# Substitutions in a minibinder against a phage gp6-like connector protein

A tyrosine on one of the target's helices lies amid the binding site, where side chains from two helices of the starting binder surround it. The target is the phage gp6-like head-tail connector protein from Bacilli, and the binder is a helical miniprotein of 92 residues.

Target sequence: MDDLIEKLKDHIHWEEGMDDSMLSFYLTTAQKYVQNATGSQTEYLVIMVAGIMYEYRVSEKELEQALDALTPFFVQEVYSDVETT

Starting binder sequence: SKEIKYLENLKRAAESILEDFEELVAAGGSDEEKNAAFIAALLIAAQLPAGFGVDRSILDKMKKKYRKDKNSVAEIVRELLDIIDEKIKELN

Modelled complex:
């Protein structure tokens, strides 16, 4: 969890003074979603989903663009036979 | 088929969102916690194939419902589950 929090902070460009009280909740929620939707907790998908949850509190306009950008990656994750491990 | 597996995964995600959201509401969860559940519901809607009668207008409808009542996530997810179940039956 702490490693994912640091990666999420890098993804959202977090700096001292910004609110970090919800980051763990966003990551946990994102982990559940990615696990259920794809069968695994692929790290970059978890980070991207958590990032959208964070960004929604600041901008609804960008929300649909971010959702549209993620769909091909979820399709690829489910349909692709990339690795067995 | 891969289409059925994809839809079954979305169904599993939707069921998890619904269960967690109902617990969140019962516990008096914050708006920020409800927003996270709503984003997960929007992800499901965005990931449904357009050929199943799901298009951009459903996203607008979901956002309008959520804007009026943040507890509407449960209704939203139940509607998505109905759509998903119907499409799985059509493919079987």
């Amino acid at each position: 969890m702490d490693d994912l929090i640091e990666k999420l902070k890098d993804h959202i460009h977090w700096e001292e003074g910004m609110d970090d009280s919800m980051l763990s909740f966003y990551l946990t929620t994102a982990q559940k979603y990615v696990q259920n939707a794809t069968g695994s907790q692929t790290e970059y998908l978890v980070i991207m989903v958590a990032g959208i949850m964070y960004e929604y509190r600041v901008s609804e306009k960008e929300l649909e663009q971010a959702l549209d950008a993620l769909t091909p990656f979820f399709v690829q994750e489910v349909y692709s036979d990339v690795e067995t491990t | 088929s891969k289409e059925i597996k994809y839809l079954e995964n979305l169904k599993r995600a939707a069921e998890s969102i619904l269960e967690d959201f109902e617990e969140l509401v019962a516990a008096g969860g914050s708006d920020e916690e409800k927003n996270a559940a709503f984003i997960a519901a929007l992800l499901i809607a965005a990931q449904l194939p357009a050929g199943f009668g799901v298009d951009r207008s459903i996203l607008d409808k979901m956002k309008k419902k959520y804007r009026k009542d943040k507890n509407s996530v449960a209704e939203i997810v139940r509607e998505l589950l109905d759509i998903i179940d119907e499409k799985i039956k059509e493919l079987n």

That tyrosine, target Y33, meets binder helices 1 and 2, while helix 3 faces the acidic target residues E60, E64 and D68. All structures, gains, losses and neutral effects described here are computed estimates, not measurements. Each variant is compared with the parent, the best design up to that point, and substitutions are always in the binder.

## The hydrophobic surface around target Y33 and F74

The first variant combines A40->L and G51->V, both in helix 2, and predicted binding is improved. A40 scarcely reaches target Y33 and M53, whereas leucine rests against both. G51 has no stable contact, and valine only grazes target T71, V75 and Y79. Binder L43 also gains target L70 and F74, while Q47 loses the latter. Filling a hydrophobic gap at position 40 is the likelier explanation, although the two effects are not separated. Both substitutions are carried forward.

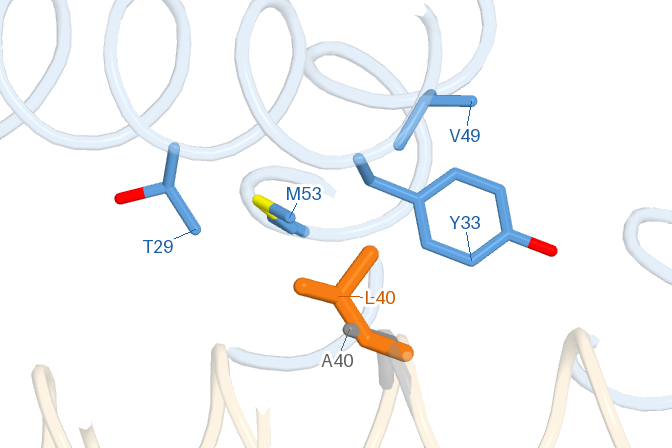
A40->L beside target T29, Y33, V49 and M53, with the old side chain in gray, the new one in orange and target residues in blue. These views use one predicted model apiece and draw its polar contacts as dashes; the description keeps to bonds found in a majority of the models.

With Y6->W in helix 1, predicted affinity is lower. The tyrosine lies against target F74, V75, V78 and Y79, and tryptophan keeps all but Y79. Binder L43, Q47 and L59 also lose contacts, suggesting that the larger ring shifts how the binder sits. The parent keeps Y6.

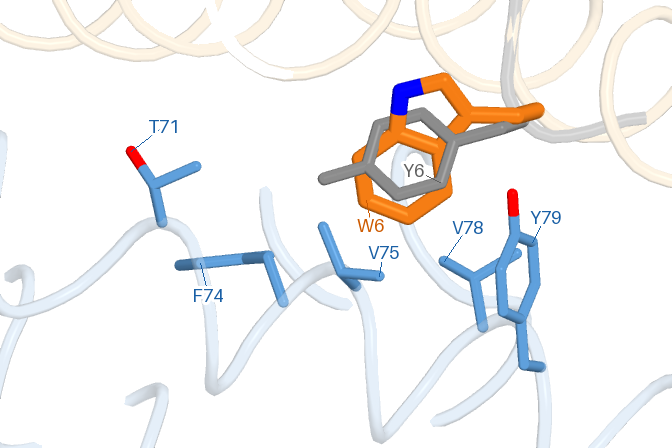
Y6->W near target F74, V75, V78 and Y79.

A36->P, early in helix 2, is computed to be favorable and enters the parent. Proline touches the same target residues as alanine: F25, Y26 and M53. Next to it, binder N35 trades packing against target Y56 for a hydrogen bond to that residue's backbone, and binder E33 loses target F25. Proline often disrupts helices, but here its compact, rigid ring may suit the aromatic surface and help position its neighbor.

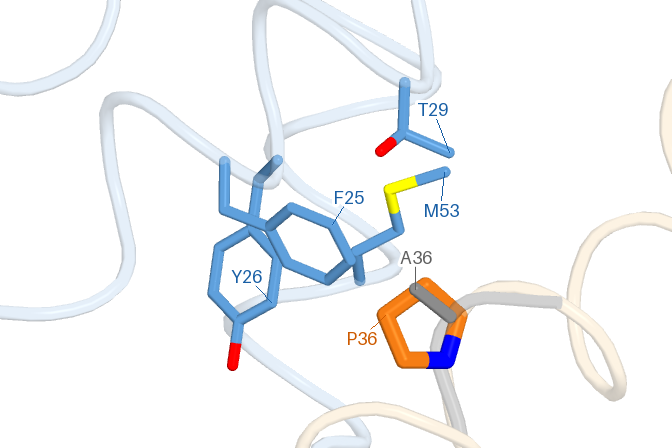
A36->P facing target F25, Y26, T29 and M53.

Pairing E32->D with the reversion L40->A in helix 2 sharply reduces predicted binding, and neither is kept. The shorter aspartate largely withdraws from target M22, and alanine gives up close contact with target Y33 and M53. The hydrogen bond from binder N35 disappears too. The result fits a role for L40 in the core, but either substitution could be responsible.

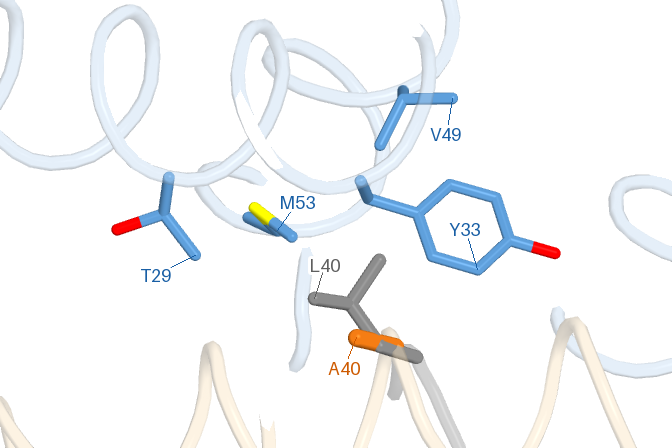
L40->A with target T29, Y33, V49 and M53.

## The acidic patch, the target loop and the polar contacts

The variant carrying K63->R in helix 3 is predicted to bind much more weakly, so lysine stays. Both side chains form a salt bridge with target E64. Binder N35 loses its hydrogen bond to the backbone of target Y56, but the contacts do not readily explain so large an effect from a conservative change.

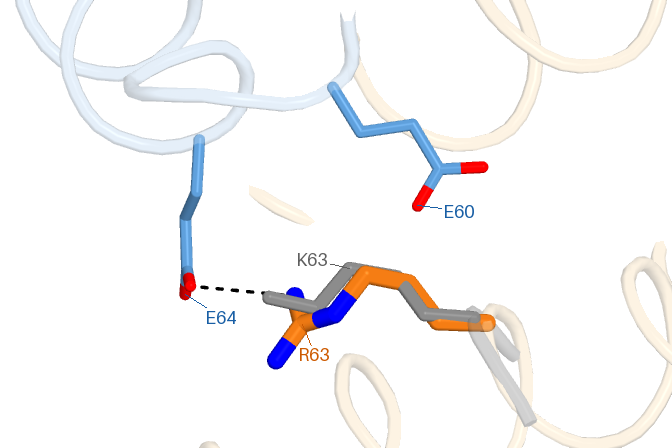
K63->R opposite target E60 and E64.

S16->W in helix 1 and N35->R in helix 2 together give higher predicted affinity. Serine hydrogen-bonds to target N36, whereas tryptophan spreads across target T29, K32, Y33 and N36, and the salt bridge from binder D20 to target K32 is lost. Asparagine bonds only to the backbone of target Y56, while arginine reaches the backbones of Y56, R57 and S59 and lies along R57 and V58. A long side chain with several hydrogen-bond donors suits a loop with exposed carbonyls. Either substitution may contribute, and both join the parent.

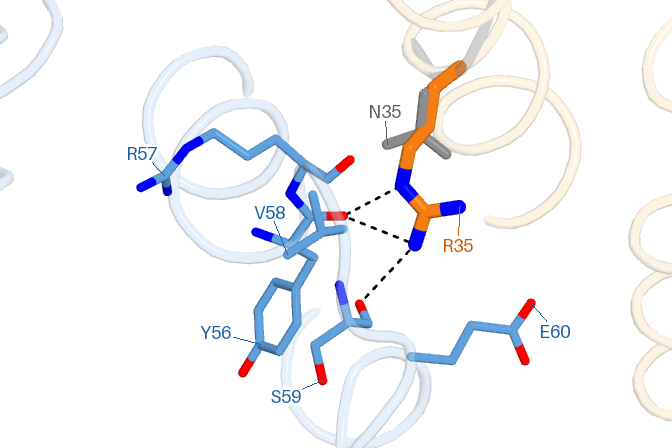
N35->R alongside target Y56, R57, V58, S59 and E60.

Introducing Q47->D and A50->D into helix 2 is computed to be strongly unfavorable. Glutamine hydrogen-bonds to target Y33, but the shorter aspartate bonds to target T71 instead. A50 only brushes T71, and its replacement puts a negative charge near target D68. Losing the bond to Y33 and adding repulsion are both plausible costs. The parent is retained.

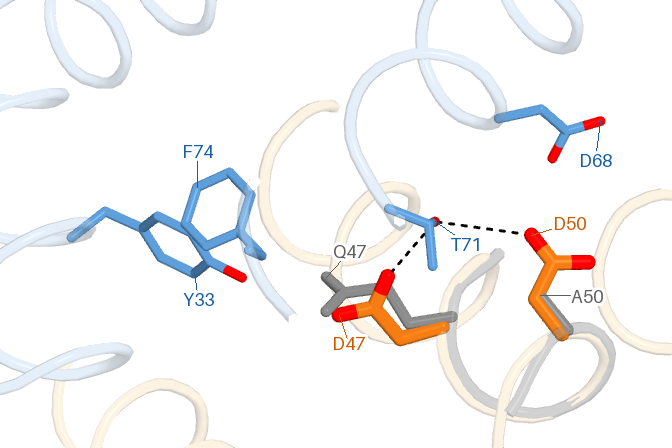
Q47->D and A50->D near target Y33, D68, T71 and F74.

## Helix 1 and the face of helix 2

Predicted binding is greatly reduced by K5->R in helix 1 together with the reversion P36->A. Lysine lies against target V78 and V82, whereas arginine hydrogen-bonds to the V78 backbone. Alanine keeps target F25 and M53 but loses Y26, and binder R35 loses target V58. The earlier gain from proline alone suggests that its removal explains at least part of the drop. Neither substitution is adopted.

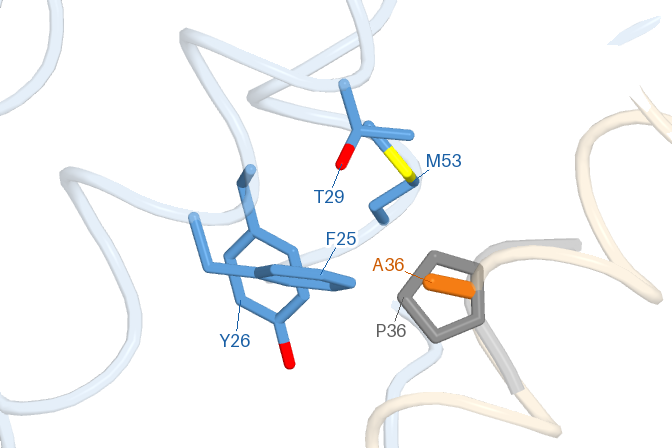
P36->A with target F25, Y26, T29 and M53.

E32->M on its own gives much lower predicted affinity and is discarded. The glutamate rests against target M22, close to the like charge of target D19. Methionine removes that apparent repulsion, yet makes only glancing contact with target M22 and Y26. Looser packing may contribute, though it hardly accounts for the size of the loss.

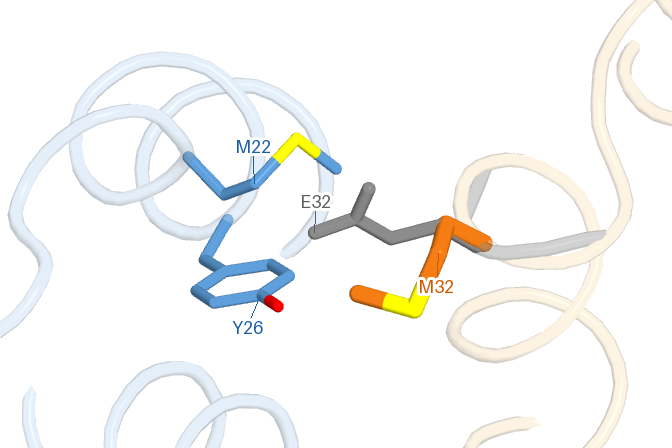
E32->M beside target M22 and Y26.

P36->M is computed to be highly unfavorable, and proline remains. Methionine retains target F25, Y26 and M53 and adds T29, but in helix 1, binder W16 loses target T29 and I17 loses target Y33. Since both smaller alanine and larger methionine fare worse, proline's shape or rigidity probably matters more than the extent of contact.

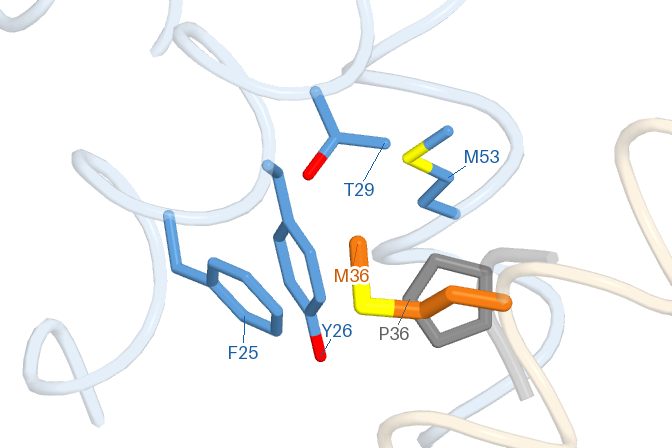
P36->M against target F25, Y26, T29 and M53.

When W16->G is combined with K63->S, predicted binding is essentially unchanged, and the parent stands. Glycine gives up nearly all of tryptophan's contact with the target helix, and serine loses the salt bridge to target E64. New salt bridges, from binder D20 to target K32 and from binder K5 to target D81, may compensate. Neither W16 nor K63 appears indispensable, which points indirectly to R35 as the source of the earlier paired gain.

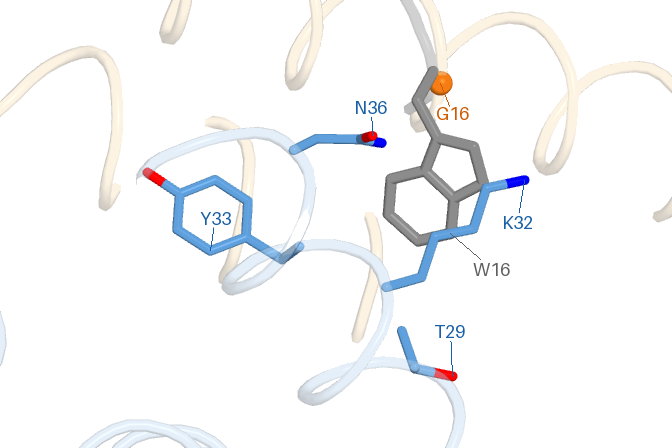
W16->G near target T29, K32, Y33 and N36.

The variant with P36->S and L43->N in helix 2 is predicted to bind far more weakly and is set aside. It cannot be placed reliably on the target, so its contacts are unknown. In the parent, P36 meets target F25, Y26 and M53, and L43 sits among target Y33, L67, L70 and F74. Polar side chains would be costly to bury in either patch, which probably underlies the result.

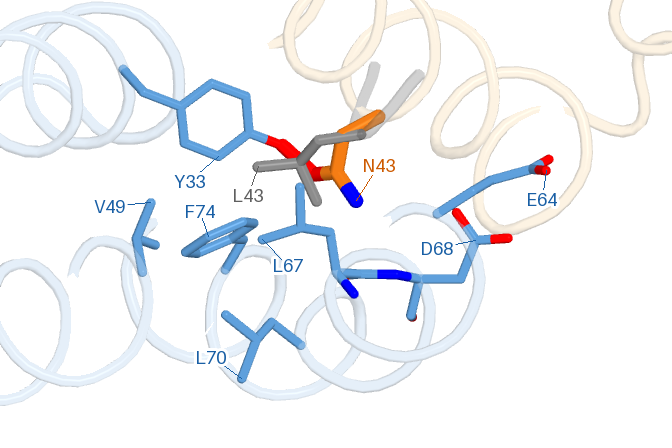
L43->N with target Y33, V49, L67, L70 and F74.

## The rim and the adjoining core

Predicted affinity is lower with E32->A and E33->R, near the start of helix 2. Alanine keeps little of glutamate's contact with target M22, while arginine leans on target F25 as E33 does. In the core, binder I17, L40 and L43 lose target Y33, M53 and F74, respectively, so changes at the rim may loosen central packing. Both glutamates stay.

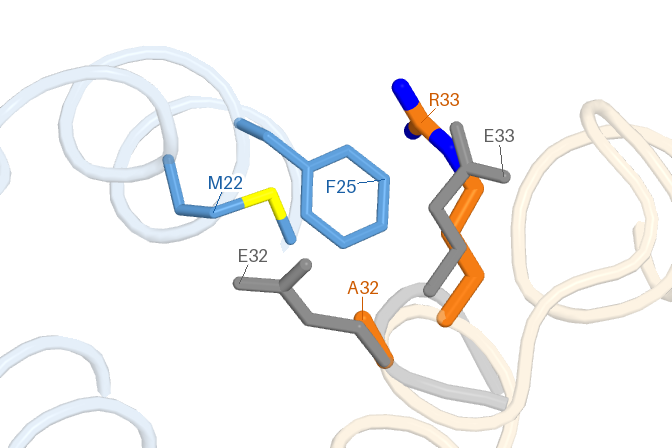
E32->A and E33->R beside target M22 and F25.

K5->Y in helix 1 with I44->V in helix 2 markedly reduces predicted binding, and the pair is dropped. Position 5 still meets target V78 and V82, and position 44 still meets target Y33. However, binder K2 loses target V82, Y6 loses target F74, and N9 loses its hydrogen bond to the backbone of target A37. Helix 1 may be displaced, but neither substitution can be singled out.

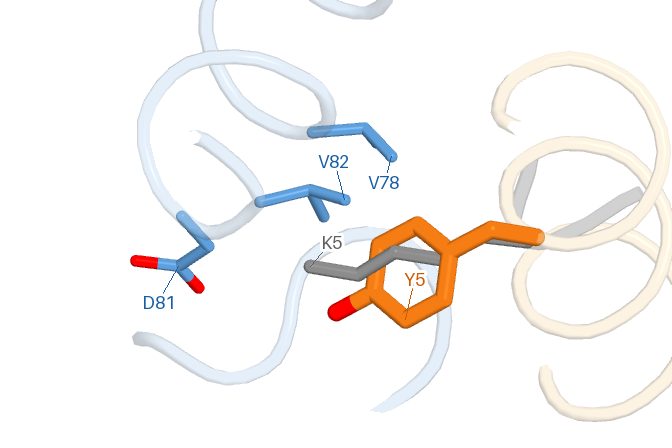
K5->Y near target V78, D81 and V82.

E33->D alone is computed to be unfavorable and is not carried forward. Glutamate lies against target F25, whereas aspartate only skims M22 and F25, and binder R35 loses target V58. Because the charge is the same, the shorter reach is the likely cause.

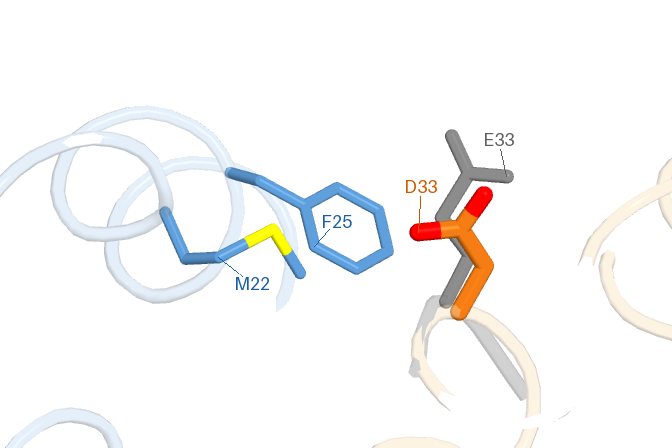
E33->D facing target M22 and F25.

With E3->N in helix 1 and L42->M in helix 2, predicted affinity is far lower, leaving the parent in place. Asparagine forms a hydrogen bond to target Y79, which glutamate hardly reaches. Leucine fits against target L63 and L67, but methionine keeps only a faint contact with L67. Binder R35 also loses its bonds to the backbones of target Y56 and R57. These losses plausibly outweigh one new hydrogen bond at the rim.

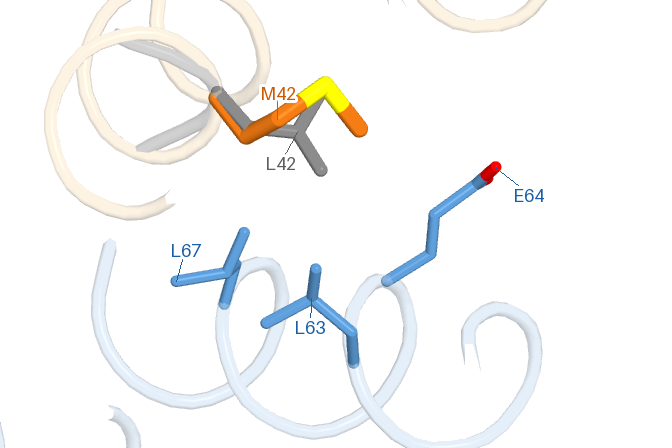
L42->M beside target L63, E64 and L67.

## The whole interface

The best design carries S16->W, N35->R, A36->P, A40->L and G51->V, and is predicted to bind much more tightly than the starting design.

Final binder sequence: SKEIKYLENLKRAAEWILEDFEELVAAGGSDEEKRPAFILALLIAAQLPAVFGVDRSILDKMKKKYRKDKNSVAEIVRELLDIIDEKIKELN

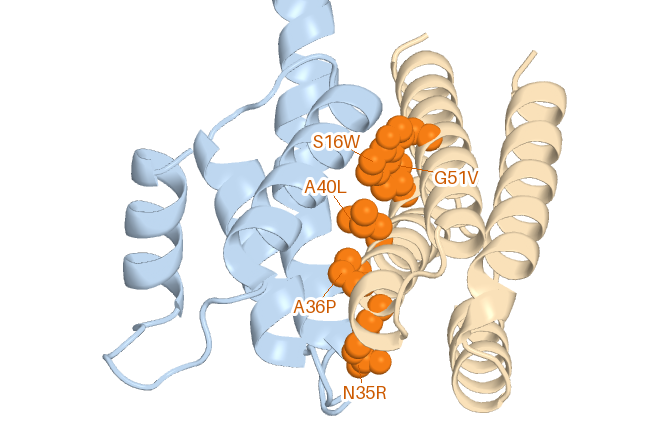
The final complex, with the target in pale blue, the binder in pale orange and the side chains that differ from the start as orange spheres.

The predictions favor a hydrophobic face on binder helix 2, with leucines at 40, 42 and 43 covering target Y33, M53, L63, L67, L70 and F74, and proline at 36 against target F25 and Y26. Around this core they favor arginine at 35 to bond to the target loop backbone, glutamine at 47 to reach target Y33, tyrosine over tryptophan at 6, and glutamates at 32 and 33. The preferences at 6, 32, 33 and 36 have support from single substitutions, while the others are inferred from pairs.

Binder positions 16 and 63 tolerate small residues when changed together, although arginine at 63 is strongly disfavored. The predictions also argue against shrinking the core side chains or making them polar, and against adding acidic residues near target D68 and T71.